Substitutions in a minibinder against a Salibacterium nitrogen regulatory IIA protein

The starting design was a helical minibinder of 93 residues, and it had no confidently predicted position on its target, the nitrogen regulatory IIA component of a Salibacterium phosphotransferase system. All the structures and outcomes described here were computed, and none was measured in an experiment.

Target sequence: MDIEALLHKESVDTSLENTGKEGALEEMAGLLPEKVLSDKQQFLRDVHARENEGSTGIGFGFAIPHAKSSGVKEAAIAVGKSPAGIEWASMDGQPAEVVFLIAVPEESAGDEHLKILQQLSKKMMDETFRSELKQAGTKEAVIDILSGI

Starting binder: MKEDIRKVFEQVKEAGEAVRRAATLERGEELKRKFKNLQMLINLFIGYVSDESKRRLKELKRYLEEKDLGKVRETAEKIIELAEEGIEELERQ

Predicted structure:
């Protein structure tokens, strides 16, 4: 499964306006095309439910909010960047500068989101990958970096 | 599903081994990086790892802050064992 196949060009925003987690999640869910979300509010509720189990602010300036949701029609990823950082209660105390929002249909095979998370986590261990994403200033740059996954 | 969950535990195991190696070799900057990788994985897969793994991660952070490399190594070993136990449990199903 290729991360590129799940990422739509319109689902990348290199300058998120919101500085809080809830507002950023709302803004990022708005980046997902209508073919992806049948119920944006249900999806956001499910993302918040997952966040309540434990923050997805994984450190290094990254967060990976995600949910399986009945409000999602097909799997997709949105990427949002905030150079100023968004408070995410990360384990290392750093605000999130790059956020991956992962949407997966509730009916999927039960482990599709695990495959996505496994691929991203392997890349997150790579300092070059992290630095390139933080430095990327355009949608095209972000997409190019993720194409190599 | 069973294969994907196995890969999660394998990833956690490998990250724990990297911490143990860095602590054994007394490579402080590498140790910090490897700990952050392990922390990332346990937090990301919080719904799949055991409560004991989460507890051991907190202990590991404390020992790292205290610079007690012996305890860092020992605690990393416990996390490795828990990941191995997770793999073994899946194989019995």
């Amino acid at each position: 499964m290729d991360i590129e196949a799940l990422l739509h060009k319109e689902s990348v925003d290199t300058s998120l306006e919101n500085t809080g987690k809830e507002g950023a999640l709302e803004e990022m869910a708005g980046l997902l095309p209508e073919k992806v979300l049948s119920d944006k509010q249900q999806f956001l509720r499910d993302v918040h439910a997952r966040e309540n189990e434990g923050s997805t602010g994984i450190g290094f300036g990254f967060a990976i909010p995600h949910a399986k949701s009945s409000g999602v029609k097909e799997a997709a990823i949105a990427v949002g960047k905030s150079p100023a950082g968004i408070e995410w209660a990360s384990m290392d105390g750093q605000p999130a500068e790059v956020v991956f929002l992962i949407a997966v249909p509730e009916e999927s095979a039960g482990d599709e989101h695990l495959k996505i998370l496994q691929q991203l986590s392997k890349k997150m261990m790579d300092e070059t990958f992290r630095s390139e994403l933080k430095q990327a200033g355009t949608k095209e740059a972000v997409i190019d970096i993720l194409s190599g996954i | 599903m069973k294969e994907d969950i196995r890969k999660v535990f394998e990833q956690v195991k490998e990250a724990g081994e990297a911490v143990r190696r860095a602590a054994t070799l007394e490579r402080g900057e590498e140790l910090k990086r490897k700990f952050k990788n392990l922390q990332m994985l346990i937090n990301l897969f919080i719904g799949y790892v055991s409560d004991e793994s989460k507890r051991r991660l907190k202990e590991l952070k404390r020992y790292l802050e205290e610079k007690d490399l012996g305890k860092v190594r020992e605690t990393a070993e416990k996390i490795i064992e828990l990941a191995e136990e997770g793999i073994e449990e899946l194989e019995r199903q």

A script chose the substitutions. Each candidate was built from, and compared with, the best design up to that point, called the parent sequence.

The first candidate carried Asn43→Val + Phe45→Met, both in binder helix 2, where neither original residue had a reliable contact. With this pair, predicted affinity decreased. The binder still had no dependable pose, so neither substitution could be singled out, and the parent was kept.

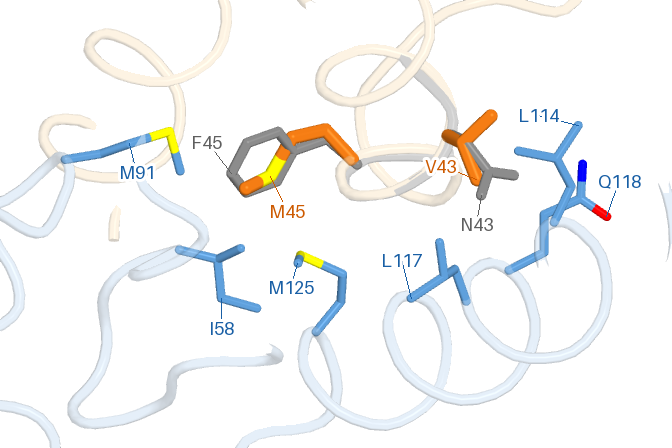
Asn43→Val + Phe45→Met near target Ile58, Met91 and Leu114, with the old binder laid onto the new pose, old side chains gray, new ones orange and target residues blue. Each close-up shows one of several predicted models, with close polar atoms joined by dashes; the text follows the consensus of the predictions, so the two can differ.

Phe45→Gln changed the same unplaced aromatic residue on its own. Here the substitution lowered predicted binding and was dropped. Losing a large hydrophobic side chain may have mattered, but the pose remained too uncertain to show how.

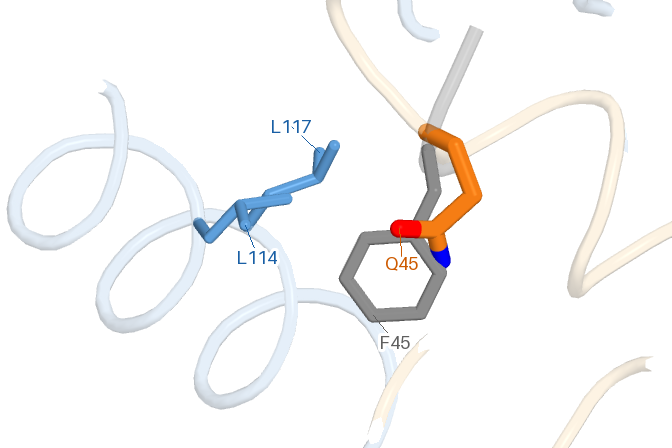
Phe45→Gln near target Leu114 and Leu117, with the old binder laid onto the new pose.

Tyr48→Gly removed a ring, also without a known partner, from the loop after helix 2. Our calculations indicated that this disfavored complex formation. No reliable pose emerged to explain why, and Tyr48 stayed.

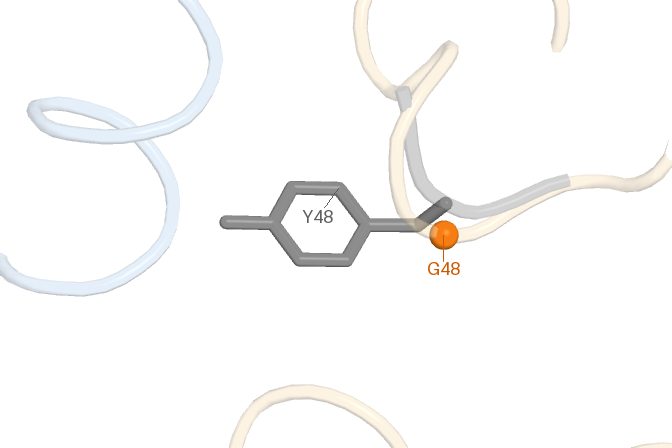
Tyr48→Gly, with the old binder laid onto the new pose and no target residue close enough to draw.

Asp4→Ser altered helix 1, where the aspartate had no contact that could be trusted. With serine present, modelled binding appeared enhanced. The binder now settled into a pose, with a backbone hydrogen bond between Ser4 and target Gln118. Position 4 lay near target Asp111, so removing a negative charge plausibly relieved repulsion. This became the parent sequence.

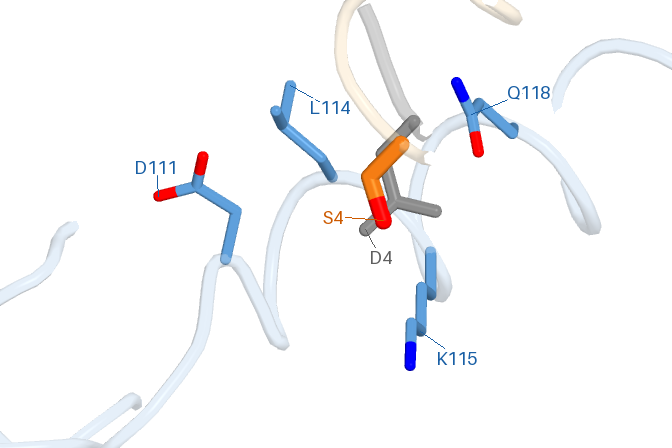
Asp4→Ser beside target Asp111, Leu114, Lys115 and Gln118.

Phe45→Arg replaced a ring that, in this new parent, rested against target Leu114, Leu117 and Gln118. Predicted affinity fell sharply, and the candidate was discarded. The binder lost its defined pose, probably because a charged side chain was ill suited to a patch built from leucines. Glutamine's earlier result fitted the same preference for a hydrophobic residue.

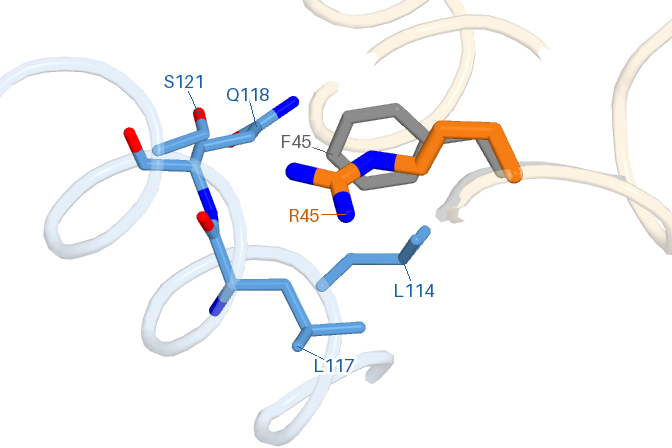
Phe45→Arg near target Leu114, Leu117 and Gln118, with the variant laid onto the earlier pose.

Leu44→Met changed the neighboring residue, which lay against target Ile58 and Ile64 and shared a backbone hydrogen bond with target Arg50. Here the model gave weaker binding, and the pose again became uncertain. Methionine is hydrophobic too, so the site may have needed leucine's compact, branched shape. Leu44 was retained.

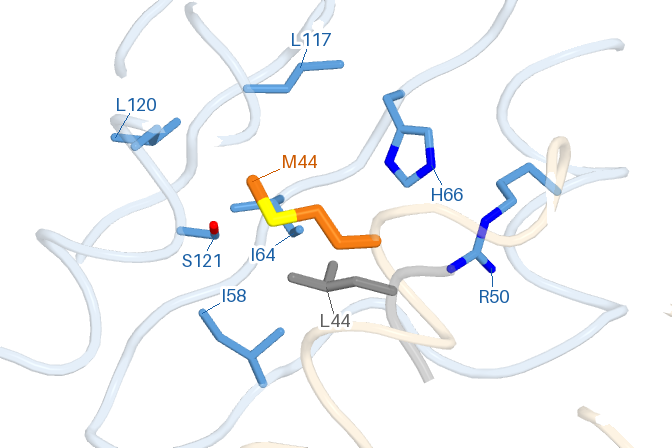
Leu44→Met among target Arg50, Ile58, Ile64 and Leu117.

The next candidate combined Met1→Gly + Glu65→Lys. The terminal Met1 leaned on target Asp111, while Glu65, in helix 3, had no stable contact with the target. Our calculations indicated that the pair favored complex formation. Gly1 made a backbone hydrogen bond with Asp111, and Lys65 remained uninvolved. A polar contact may have suited the aspartate better than a greasy side chain, but the two substitutions were never separated. Both passed into the parent sequence.

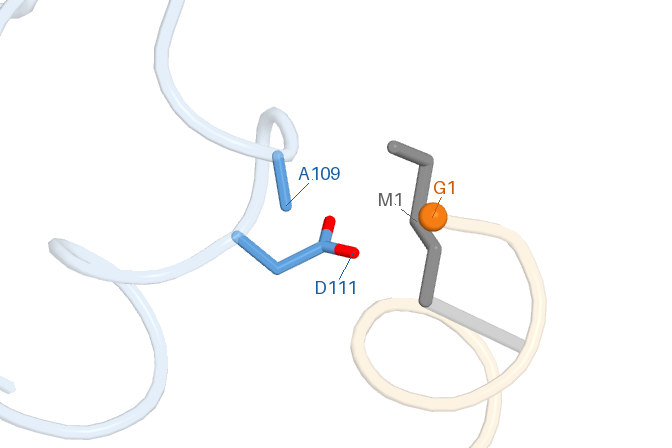
Met1→Gly beside target Ala109 and Asp111.

Lys7→Glu reversed a charge on helix 1, where the lysine only grazed target Gln118. With glutamate present, computed binding appeared stronger. The contact with Gln118 remained marginal, but binder Leu41 now settled against target Met125. Since the target helix here carried Lys115 and Lys122, shedding a positive charge may have eased the approach. Glu7 was carried forward.

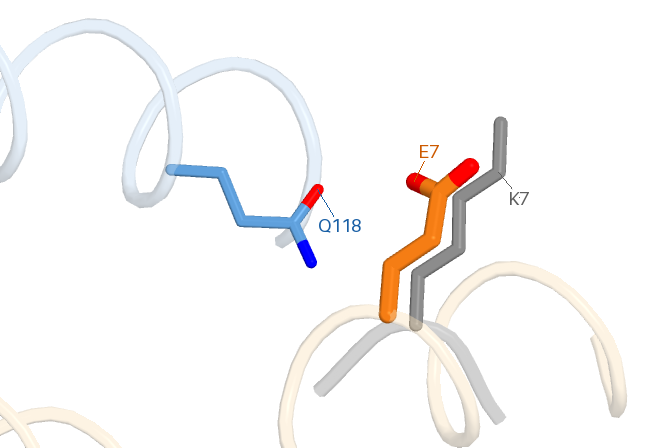
Lys7→Glu beside target Gln118.

Asn43→Glu put an acid in helix 2, at a residue that touched target Met91 and had a backbone hydrogen bond with target Arg50. Affinity was predicted to decrease. Glu43 kept both interactions, so the contacts did not explain the loss, although a charge beside methionine could have been costly. Asn43 stayed.

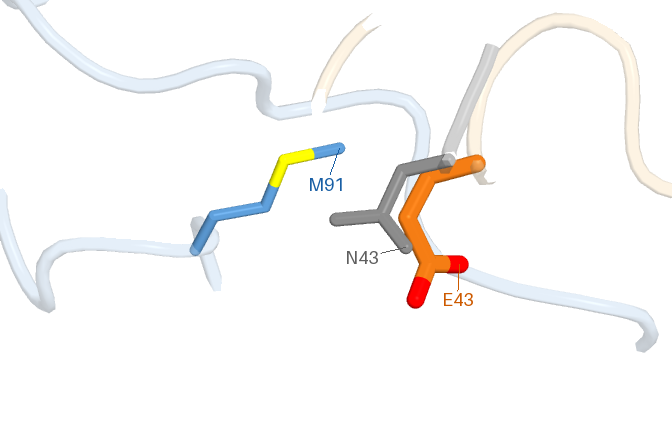
Asn43→Glu beside target Met91.

Gln11→Glu changed a helix 1 residue that hydrogen-bonded to target Ser121. Here predicted binding held roughly steady. Glu11 bonded to target Gln118 instead, while binder Ser4 lost its backbone bond to that residue and binder Leu41 left target Met125. The rearrangement apparently brought no net benefit, and the parent stood.

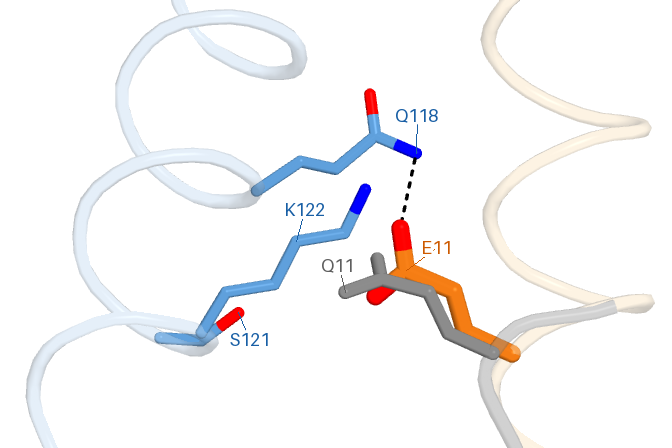
Gln11→Glu near target Gln118, Ser121 and Lys122.

Lys61→Leu replaced a helix 3 lysine that just brushed target Met91. Our calculations indicated that this strongly disfavored complex formation, and it was rejected. Leu61 had no lasting target contact. Elsewhere, binder Tyr48 met target Leu117 and binder Lys54 formed a salt bridge with target Glu53. These gains hinted at a shifted pose but did not account for so large a loss.

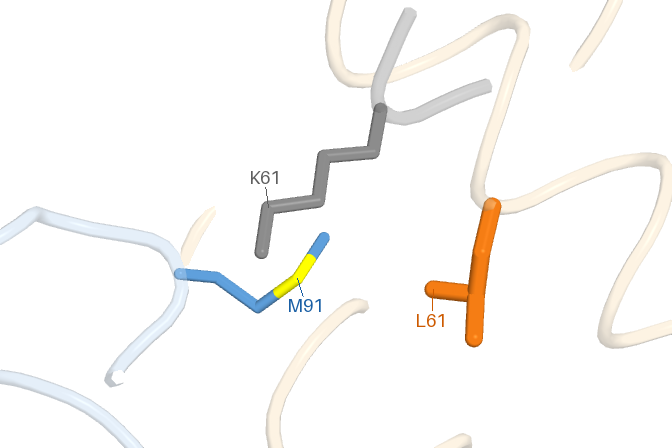
Lys61→Leu near target Met91, with the old binder laid onto the new pose.

Ser4→Tyr enlarged a residue that by now nestled against target Asp111 and hydrogen-bonded to it, besides keeping its backbone bond with Gln118. With tyrosine present, modelled binding appeared diminished. The ring reached target Leu114 and Lys115 and the Gln118 bond survived, but positions 4 and 1 both lost their bonds to Asp111. Bulk probably displaced the binder's tip, so the small, neutral serine remained.

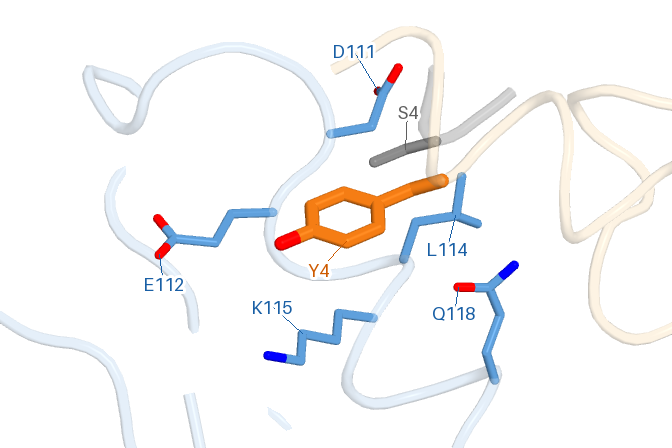
Ser4→Tyr among target Asp111, Leu114, Lys115 and Gln118.

Tyr48→Gly was then tried in the current parent, where the ring lay on target Leu114. Predicted affinity dropped steeply. Gly48 offered the target no steady contact, and binder Met40 also lost touch with target Met124. The ring probably covered the hydrophobic patch, and a flexible glycine may also have loosened the loop. Tyr48 was kept.

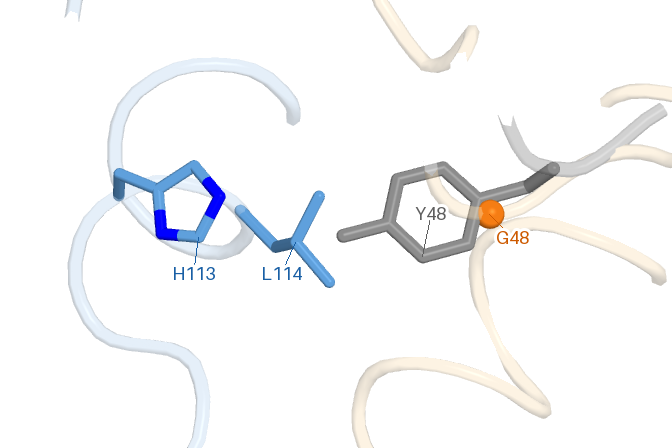
Tyr48→Gly beside target His113 and Leu114.

Glu7→Met removed the charge from a residue in only glancing contact with target Gln118. Here computed binding stayed about level, and the parent was unchanged. Met7 made the same faint contact, though binder Ser4 lost a hydrogen bond to target Asp111. Because a neutral residue served about as well as an acid, the earlier gain probably came mostly from removing lysine.

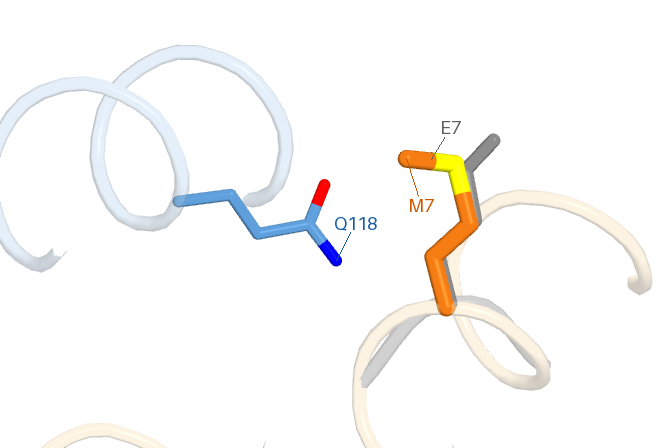
Glu7→Met beside target Gln118.

Gln11→Met returned to the glutamine that hydrogen-bonded to target Ser121. Our calculations indicated that this favored complex formation. Met11 gave up that bond and lay along target Gln118 and Lys122. Both have polar tips on hydrocarbon stems, and covering those stems was apparently worth more than the bonds glutamine or glutamate had offered. This candidate became the parent sequence.

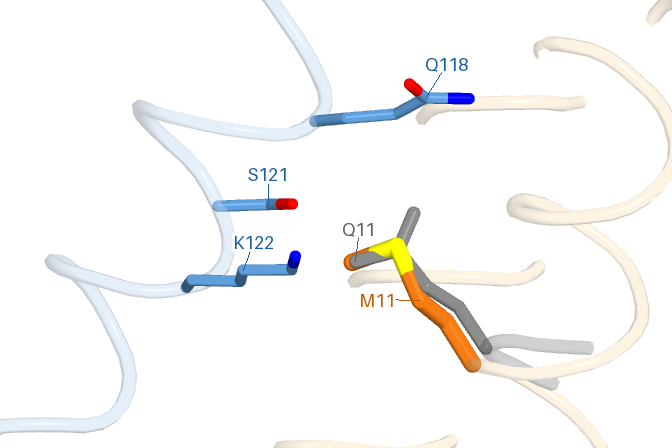
Gln11→Met near target Gln118, Ser121 and Lys122.

Glu26→Gly trimmed a binder loop residue that had no regular contact with the target. With glycine present, predicted binding appeared essentially unaffected. Gly26 made no contact either, as suited a position away from the interface, and it was not adopted.

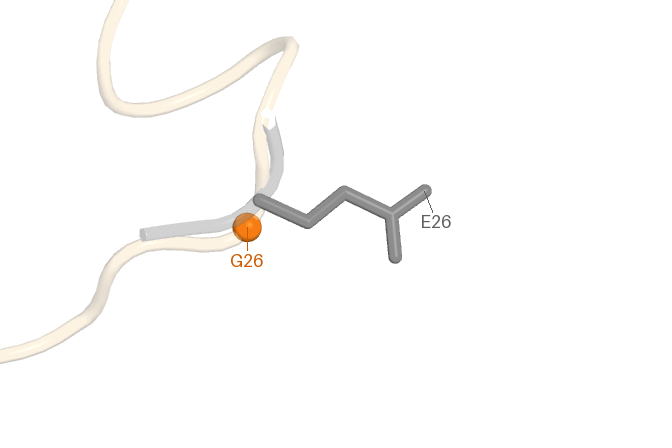
Glu26→Gly, with no target residue close enough to draw.

Leu64→Val shortened a helix 3 side chain that likewise stood clear of the target. Affinity was predicted to stay about the same. Val64 remained off the interface, and although binder Leu44 lost its backbone bond with target Arg50, this seemed to cost little. The parent kept Leu64.

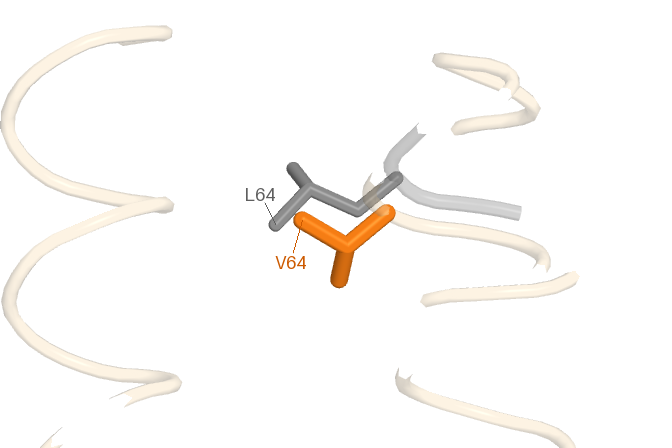
Leu64→Val, with no target residue near enough to be shown.

Val8→Leu lengthened a helix 1 residue that fitted against target Gln118. Here the substitution lowered modelled binding. Leu8 only skimmed Gln118, and binder Glu7 lost its packing there, although binder Tyr48 gained a hydrogen bond to target His113. The larger side chain probably upset the fit between the helices, and Val8 stayed.

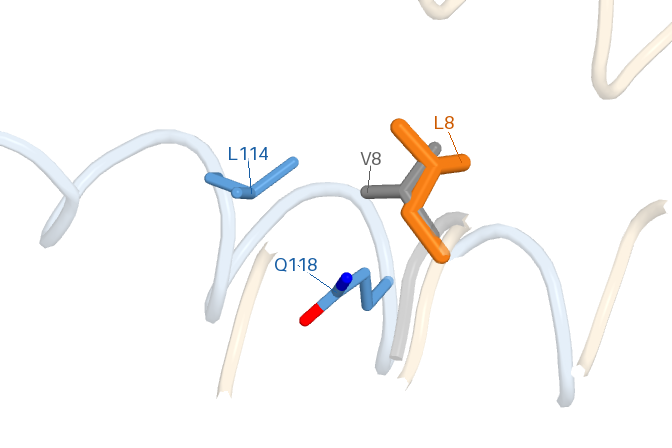
Val8→Leu beside target Leu114 and Gln118.

The best design overall therefore carried Met1→Gly + Asp4→Ser + Lys7→Glu + Gln11→Met + Glu65→Lys. It was predicted to bind far better than the starting design, with a confidently modelled interface.

Final binder: GKESIREVFEMVKEAGEAVRRAATLERGEELKRKFKNLQMLINLFIGYVSDESKRRLKELKRYLKEKDLGKVRETAEKIIELAEEGIEELERQ

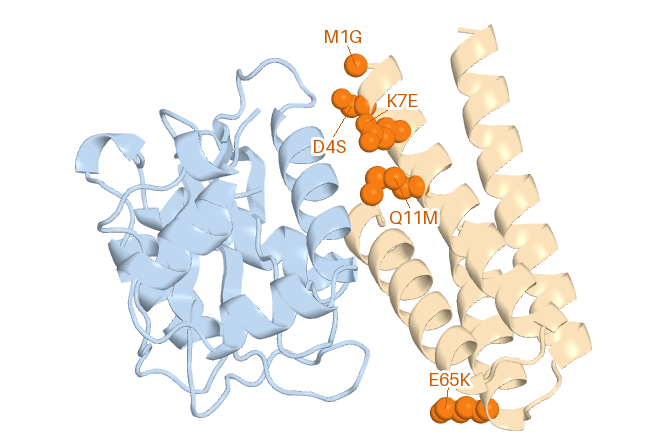
The whole final complex, with the target pale blue, the binder pale orange and the side chains that differ from the start as orange spheres.

The predictions favored a binder that covered the target helix from Leu114 to Met125 with hydrophobic side chains from helix 2 and the following loop. Binder Phe45 lay on target Leu114, Leu117 and Gln118, Tyr48 on Leu114, and Leu44 on Ile58 and Ile64. The calculations preferred aromatic rings at 45 and 48 and a branched leucine at 44. Binder Met40 spanned target Ile58, Ser121, Met124 and Met125, and Leu41 also met Met125, though neither was varied.

Along helix 1, the predictions favored a small, neutral, hydrogen-bonding residue at 4 beside target Asp111, a compact valine at 8, and methionine at 11 across target Gln118 and Lys122. Position 7 accepted methionine or glutamate, which in the final model formed a salt bridge with Lys122. Gly1 bonded to Asp111 through the backbone, but was only tested together with Lys65.

The choices to avoid, on these calculations, were an acid or a bulky ring at 4, lysine at 7, leucine at 8, glutamate at 43, methionine at 44, polar or charged residues at 45, and glycine at 48. Lys61 was also best left in place, although its contacts never revealed why.